# Substitutions in a nanobody against a bacterial HAD family hydrolase

Target, a bacterial HAD family hydrolase: MMEPQGLIFDCDGTLADSMPIHWRAWEQTCNRHGLKFTEERHYALGGTPSRLIFEILGKEQGVALDPLALSQEKEAAYLLMMPDVKPVEPVIAIAREHRGKLPMAIATGGQRGCIMQLLEHLDISDWFDALVTSEDVENPKPAPDTFLLAAEKIGVAPECCRAYEDTNLGMQAIRAAGMEAIDVRKIPGMLPTREEA

Starting nanobody, numbered sequentially rather than by an antibody scheme: QVQLVETGGGLVQPGGSLRLSCTASGFTLSSYHTTWYRQAPGKQRELVAVILPNTDVTNYTDSVRGRFTISRDNTKNMVYLQMNSLKPEDTAVYYCNVGLKGSWGQGTQVTVSS

Folding the sequences together gives this model.
């Protein structure tokens, strides 16, 4: 097919300019607990669930920690800062253009509660026919699970979907799902291109 | 139909206390991130406090930290905001929200003045 029959969007960094706000929450939480975590690494691990990131940090640094508790602390910090998040206008324009014309879904590594609040804040909560989060699938990005489930929920074969992402792990997930992959970092007028490890 | 109702506001002297209640109908409140917002006349709504679903994990903006406490009673399907050491700056209409479109209630007025 030359044209897509369904659109699938990542949320953080794709529809919403939320990665800097997530970084503030990560920095605050990690500093409070004496954990080392760099902004560069935050972007490199984009798409990875917060609980898994805390597991990695604890293992690497030899620190006994409760990944679920720290993930929840970071999530609560993010929610307080979330009103500062702005939309990614070029991507929002793409979604707006296709609203009511093509089925659309979100496939995100974020937690459902945070994403629901973010979509309400951006006033786009009713634009999408399906919301798939890391909580809905067994394997996070770069595995294709979130994108495949999103395609299923909107009733479109993966090869007929076009998917949008801003992270290397997310781009890998889209390709593994067999979808046309659009790296939003390369769209003119978008956020500055970042080199990911 | 999803609905949120805020109660417990009123007129109070500086330094006083109030307890706000958020009651949900049509859904189980504990399954959602619940936030308290406030809106002073002529200002945008601002977030005040959050409680995460199915846990006691909370957070607060700096302007209320140490004075306000958000809590939940799952048996009554309610979330509370205990407000202590109230200041004139806390005067606002207070709302609870769970991120569902169309669920904003009427809010409850809190007025702190001598």
């Amino acid at each position: 097919m030359m044209e897509p029959q369904g659109l699938i969007f990542d949320c953080d960094g794709t529809l919403a300019d939320s990665m800097p706000i997530h970084w503030r929450a990560w920095e605050q939480t990690c500093n409070r607990h004496g954990l080392k975590f760099t902004e560069e690494r935050h972007y490199a691990l984009g798409g990875t669930p917060s609980r898994l990131i805390f597991e990695i940090l604890g293992k690497e640094q030899g620190v006994a920690l409760d990944p679920l508790a720290l993930s929840q602390e970071k999530e609560a910090a993010y929610l307080l800062m979330m009103p500062d998040v702005k939309p990614v206008e070029p991507v929002i324009a793409i979604a707006r253009e296709h609203r009511g014309k093509l089925p659309m879904a979100i496939a995100t590594g974020g937690q459902r509660g945070c994403i629901m609040q973010l979509l309400e804040h951006l006033d786009i909560s009713d634009w999408f026919d399906a919301l798939v989060t890391s909580e809905d699938v067994e394997n996070p990005k770069p595995a294709p699970d979130t994108f495949l489930l999103a395609a299923e929920k909107i009733g479109v074969a993966p090869e007929c979907c076009r998917a949008y992402e801003d992270t290397n792990l997310g781009m890998q997930a889209i390709r593994a799902a067999g979808m046309e992959a659009i790296d939003v970092r390369k769209i003119p007028g978008m956020l500055p291109t970042r080199e990911e490890a | 139909q999803v609905q949120l109702v805020e109660t417990g506001g009123g007129l109070v002297q500086p330094g006083g206390s109030l307890r706000l209640s958020c009651t949900a109908s049509g859904f189980t409140l504990s399954s959602y991130h619940t936030t308290w917002y406030r809106q002073a006349p002529g200002k945008q709504r601002e977030l005040v406090a959050v409680i995460l679903p199915n846990t006691d994990v909370t957070n607060y903006t700096d302007s209320v930290r140490g004075r306000f406490t958000i809590s939940r009673d799952n048996t009554k399907n309610m979330v509370y905001l205990q407000m202590n050491s109230l200041k004139p700056e806390d005067t606002a209409v207070y709302y609870c929200n769970v991120g569902l479109k169309g669920s904003w209630g009427q809010g409850t007025q809190v007025t702190v003045s001598s």

All structures and binding effects described here were predicted by computation, and none was measured.

## Y32E

The Y32E mutant showed a loss in predicted affinity relative to the starting nanobody. Tyr32, in CDR1, had rested against target Met116, whereas glutamate only grazed it. The salt bridge from binder Lys101 to target Asp126 also disappeared. A charged carboxylate was probably a poor replacement for an aromatic ring beside methionine. The starting design remained the running best.

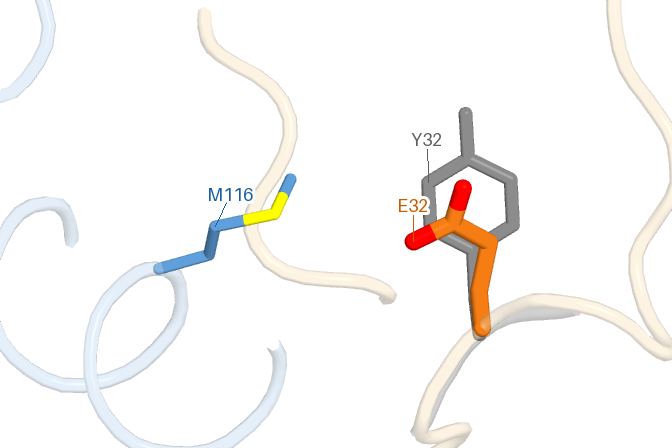
Y32E beside target Met116, with the old side chain in gray, the new one in orange and the target residue in blue. In every panel, a dashed line is a polar contact in that particular model; the text counts only contacts that most of the models share.

## L100E

The L100E mutant was predicted to bind far less tightly than the running best and was dropped. Leu100, in CDR3, had also lain against target Met116, but with glutamate the nanobody could not be placed reliably on the target. A negative charge next to this nonpolar side chain, and near target Glu120, was plausibly unfavorable.

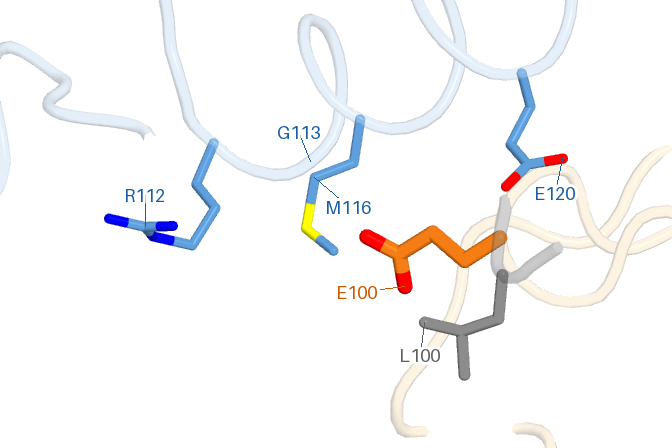
L100E with target Arg112, Gly113, Met116 and Glu120.

## L100V

L100V stabilized the modelled complex and became the running best. Leucine had packed against target Met116, while the shorter valine only brushed Met116 and Glu120, so closer contact did not explain the gain. A compact, branched, nonpolar residue may have suited the CDR3 loop better where it met this target helix.

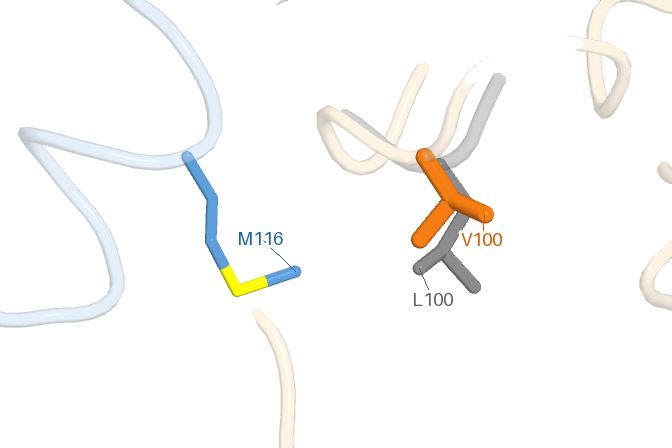
L100V beside target Met116.

## L52R

The predicted consequence of L52R for complex formation was a large loss. Leu52, in CDR2, had sat against Gln72, Glu75 and Ala76 on a target helix, and the mutant had no dependable binding position. Although arginine could in principle pair with Glu75, its long, charged side chain apparently fitted this site poorly. Leu52 was kept.

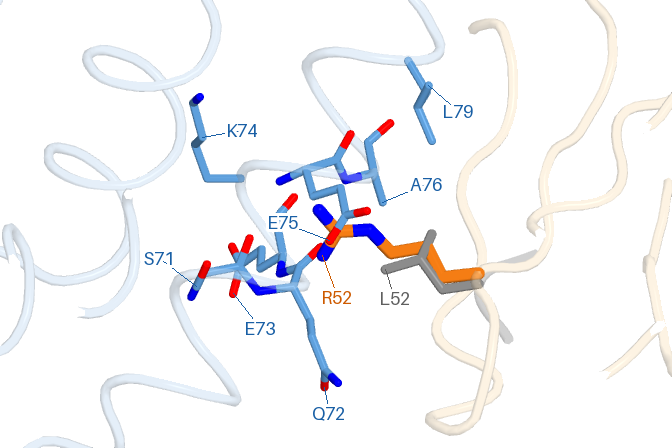
L52R, overlaid on the earlier design's pose, with target residues including Gln72, Glu75, Ala76 and Leu79.

## T35N

The T35N mutant suffered a large loss in computed affinity and was discarded. Thr35, in CDR1, had made only marginal contact with target Gln117, and asparagine formed a hydrogen bond to it. However, binder Tyr32 lost its packing against target Met116, and binder His33 lost both its hydrogen bond and its packing with target Glu75. The new bond seemed to come at the expense of the fit of the neighboring CDR1 residues.

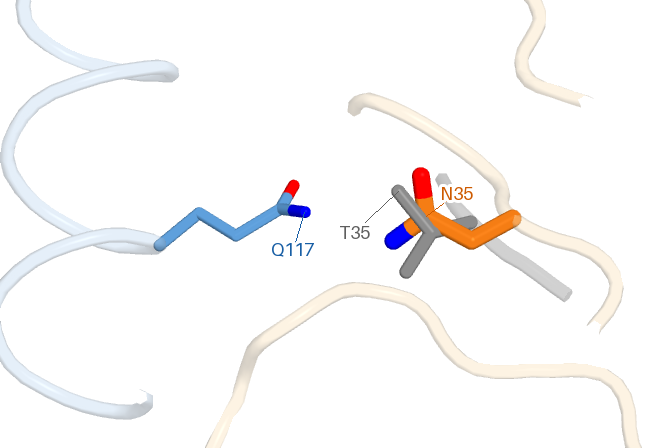
T35N beside target Gln117.

## N97R

The complex with the N97R mutant was expected to be much weaker than that of the running best. Asn97, in CDR3, had lightly touched target Gln117 and Glu120, and arginine left the binding geometry uncertain. There may have been too little room for it, despite the acidic residue nearby. The substitution was not adopted.

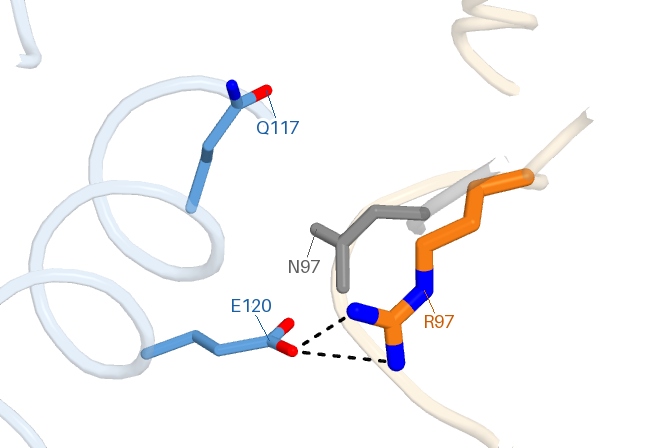
N97R with target Gln117 and Glu120.

## T55I

T55I destabilized the predicted complex and was set aside. Thr55, in CDR2, had scarcely reached target Gln72, whereas isoleucine packed against it. At the same time, binder Val50 lost its packing with target Ala76. Trading a nonpolar contact for one with a polar, flexible glutamine was probably a poor exchange.

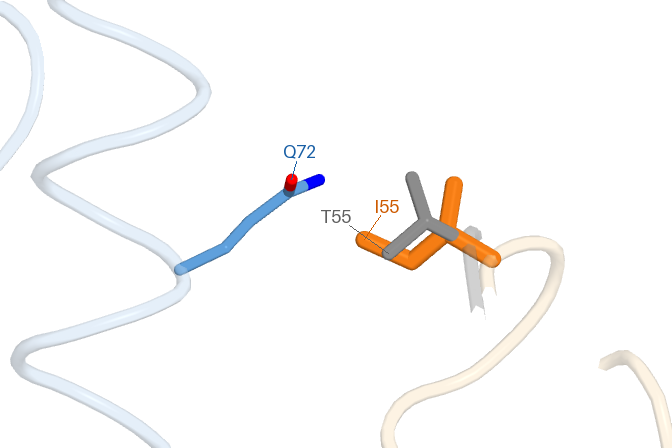
T55I beside target Gln72.

## N59F

For N59F, the computed effect on complex formation was a large loss. Asn59, in CDR2, had lain against target Ala76 and Leu80, and no reliable arrangement emerged with phenylalanine. These nonpolar partners might seem to invite an aromatic ring, but the site perhaps needed a smaller or more polar group. Asn59 stayed.

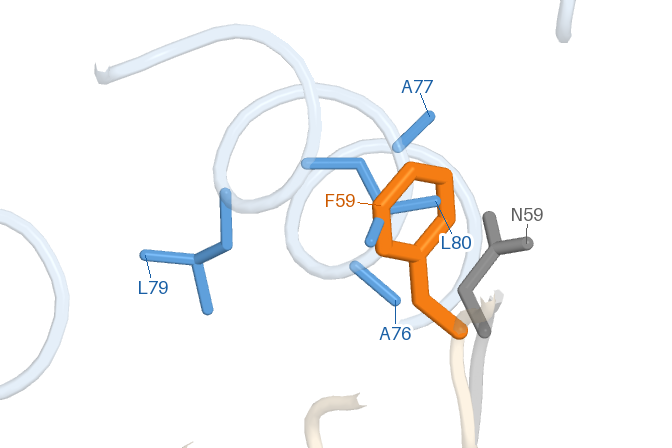
N59F, overlaid on the earlier design's pose, with target Ala76, Ala77, Leu79 and Leu80.

## N97Y

The N97Y mutant showed a steep fall in predicted affinity and was rejected. The light contacts of Asn97 with target Gln117 and Glu120 gave way to a complex that could not be modelled with confidence. Tyrosine can form hydrogen bonds, but its ring carries the polar group much farther out, so it probably could not stand in for the short amide.

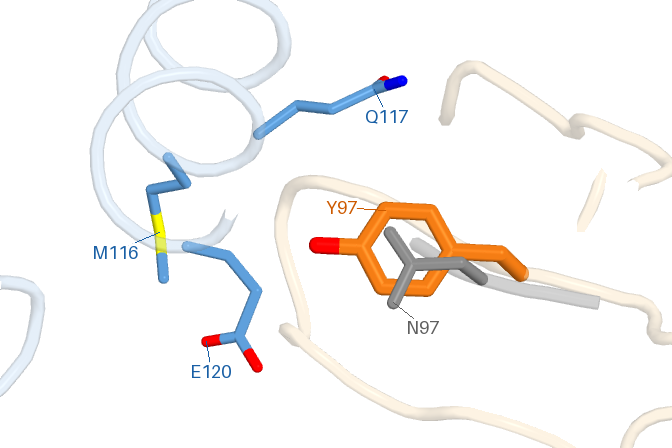
N97Y with target Met116, Gln117 and Glu120.

## N97T

The N97T mutant was modelled as binding far less tightly than the running best. Threonine kept a faint contact with target Gln117 but lost the one with Glu120. Because threonine is polar and close to asparagine in size, bulk alone could not account for the sensitivity of this position. The reach and geometry of the amide appeared to matter, and Asn97 was retained.

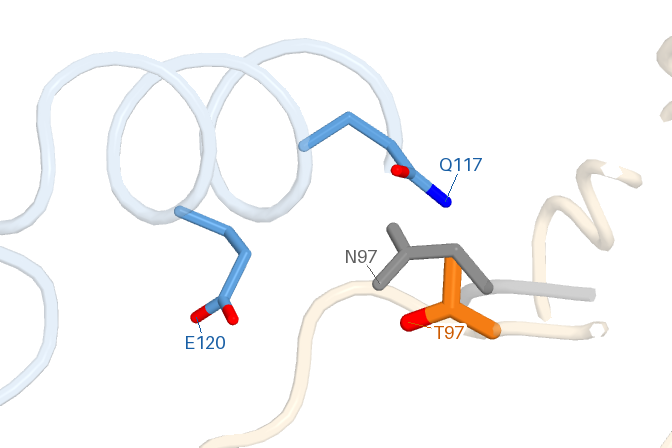
N97T with target Gln117 and Glu120.

## S30N

S30N stabilized the computed complex. Neither serine nor asparagine at this CDR1 position made a persistent contact with the target, so the contacts offered no explanation. An influence on the shape of the loop was possible. The running best now carried S30N together with L100V.

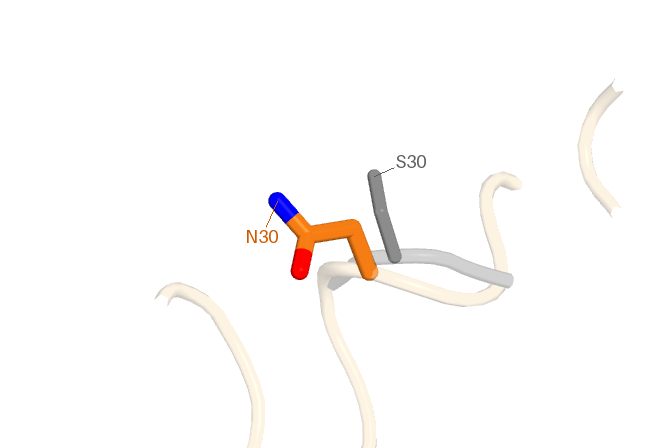
S30N, with no target residue close enough to be drawn.

## N97S

N97S brought a large predicted loss in complex formation and was not carried forward. Where Asn97 had skimmed target Gln117 and Glu120, serine gave no trustworthy placement of the nanobody. A smaller polar side chain was therefore not enough, perhaps because its hydroxyl could not reproduce the interactions of the amide.

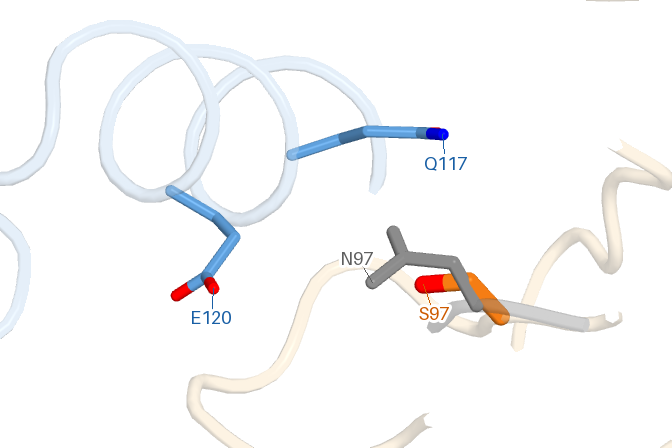
N97S with target Gln117 and Glu120.

## N97P

The N97P mutant had much lower predicted affinity for the target. No well-defined complex remained to compare with the contacts of Asn97 at target Gln117 and Glu120. Proline removes both the side-chain amide and the backbone NH, and it restricts the main chain, any of which could have disturbed the base of CDR3. The running best was unchanged.

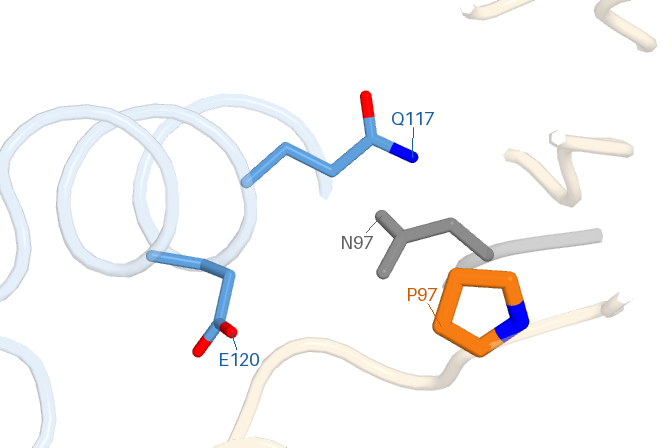
N97P with target Gln117 and Glu120.

## N59M

The complex with the N59M mutant was predicted to be far weaker than that of the running best, so Asn59 was again kept. Asparagine had fitted against target Ala76 and Leu80, whereas methionine left the binding mode unresolved. A flexible hydrophobic chain had now failed as the rigid ring had, suggesting a preference for a compact, polar residue.

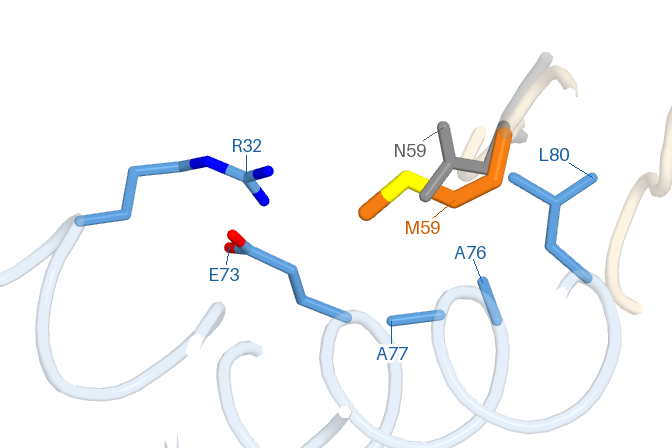
N59M with target Arg32, Glu73, Ala76, Ala77 and Leu80.

## V100Q

V100Q destabilized the modelled complex. Val100 had only grazed target Met116 and Glu120, while glutamine packed against Met116, as the original leucine had. Both longer residues thus made closer contact yet fared worse than valine, consistent with a preference for a short, nonpolar side chain. Val100 remained in the running best.

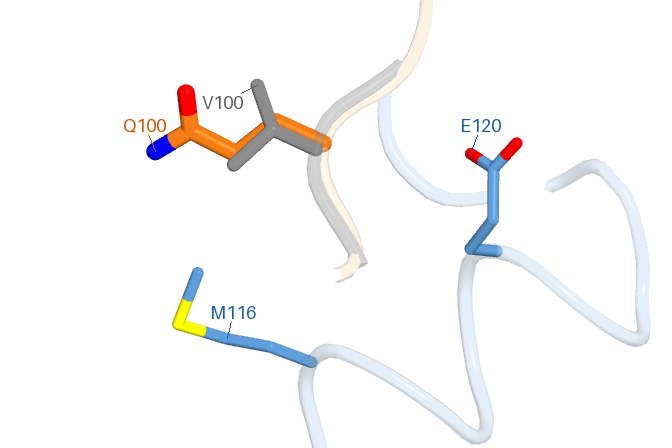
V100Q with target Met116 and Glu120.

## L52M

L52M made essentially no difference to predicted complex formation. Methionine preserved the packing of leucine against target Gln72, Glu75 and Ala76 and also reached Leu79. Binder His33 and Tyr37 gained hydrogen bonds to target Gln117, and the backbone of binder Pro53 gained one to target Gln72. In exchange, binder Tyr32 lost its packing with target Met116, and His33 lost its hydrogen bond and packing with target Glu75. These changes appeared to cancel, and Leu52 was retained.

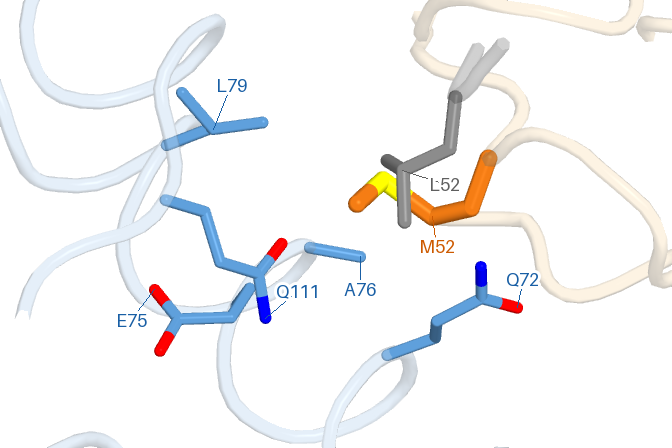
L52M with target Gln72, Glu75, Ala76, Leu79 and Gln111.

## P53S

The P53S mutant showed a large gain in predicted affinity. Neither proline nor serine at this CDR2 position held a lasting contact with the target, but new packing appeared elsewhere. Binder His33 met target Cys114, binder Thr35 met target Leu79, and framework Thr61 met target Leu80. Releasing the backbone constraint of proline may have let the nanobody settle more closely against the helices. P53S joined S30N and L100V in the running best.

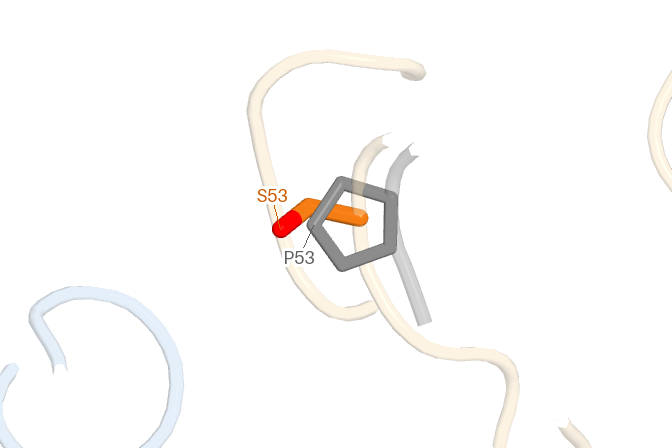
P53S, with no target residue near enough to be shown.

## K101P

The K101P mutant was expected to bind about as tightly as the running best. Lys101, in CDR3, had formed salt bridges with Asp123 and Asp126 in a target loop and packed against Asp126, but it also lay near the positive charge of target Arg99. Proline instead rested against target Ser125. Relief of repulsion and the new contact may have offset the lost salt bridges, or those bridges may have contributed little. Lys101 was kept.

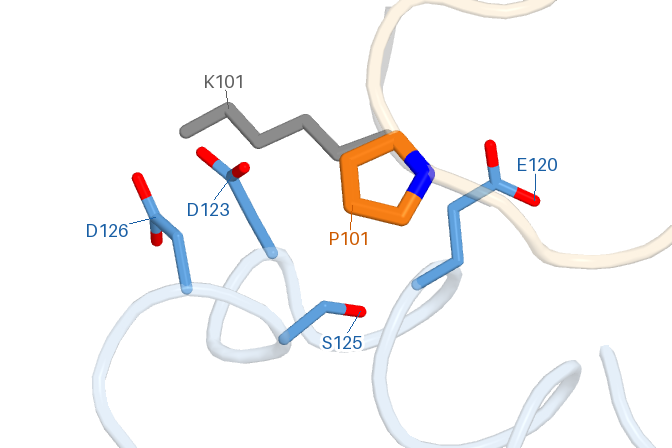
K101P with target Glu120, Asp123, Ser125 and Asp126.

## S30N, P53S and L100V combined

The best design overall carried S30N, P53S and L100V. It was predicted to bind far better than the starting nanobody, and its interface was modelled with confidence.

Final sequence: QVQLVETGGGLVQPGGSLRLSCTASGFTLNSYHTTWYRQAPGKQRELVAVILSNTDVTNYTDSVRGRFTISRDNTKNMVYLQMNSLKPEDTAVYYCNVGVKGSWGQGTQVTVSS

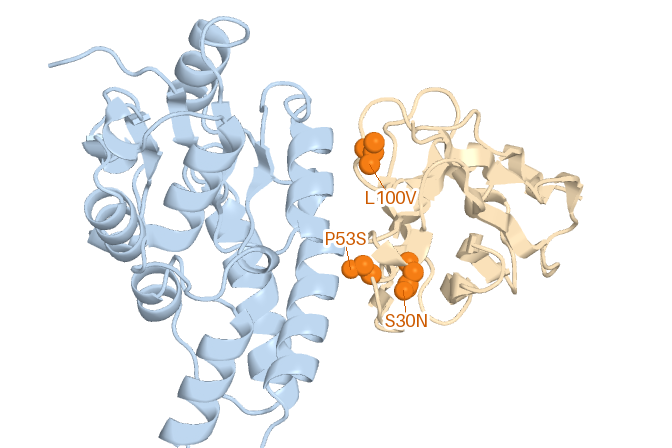
The whole final complex, with the target in pale blue, the binder in pale orange and the side chains of S30N, P53S and L100V as orange spheres.

## What the predictions favored

The predictions favored a binder that covered two helical stretches of the target. Along the stretch from Gln72 to Pro83, binder Leu47, Val50, Leu52 and Val57 supplied nonpolar packing, while the compact, polar Thr35, Asn59 and Thr61 lay against the patch formed by target Ala76, Leu79 and Leu80. Position 52 accepted leucine or methionine. Binder His33 spanned both stretches, hydrogen bonding to target Glu75, packing against Leu79, Gly113 and Cys114, and making a backbone hydrogen bond with Gln117.

Along the stretch from Gly113 to Glu120, the models favored aromatic Tyr32 over glutamate against target Met116, and a short valine at binder position 100. Binder Asn97 and Trp104 both hydrogen bonded to target Glu120 in the final complex, which may help explain why every replacement tried for Asn97 was so costly. Binder Lys101 paired with the acidic target loop but could be exchanged for proline. Away from direct contact, asparagine was preferred at position 30 and serine strongly preferred to proline at 53. The roles of binder residues that were never substituted, including His33, Leu47, Val50 and Trp104, rested on modelled contacts alone.

The predictions argued against glutamate at binder positions 32 and 100, arginine at 52, large hydrophobic residues at 59 and replacement of Asn97. They also disfavored asparagine at 35 and isoleucine at 55, where a new local contact came with the loss of existing packing elsewhere.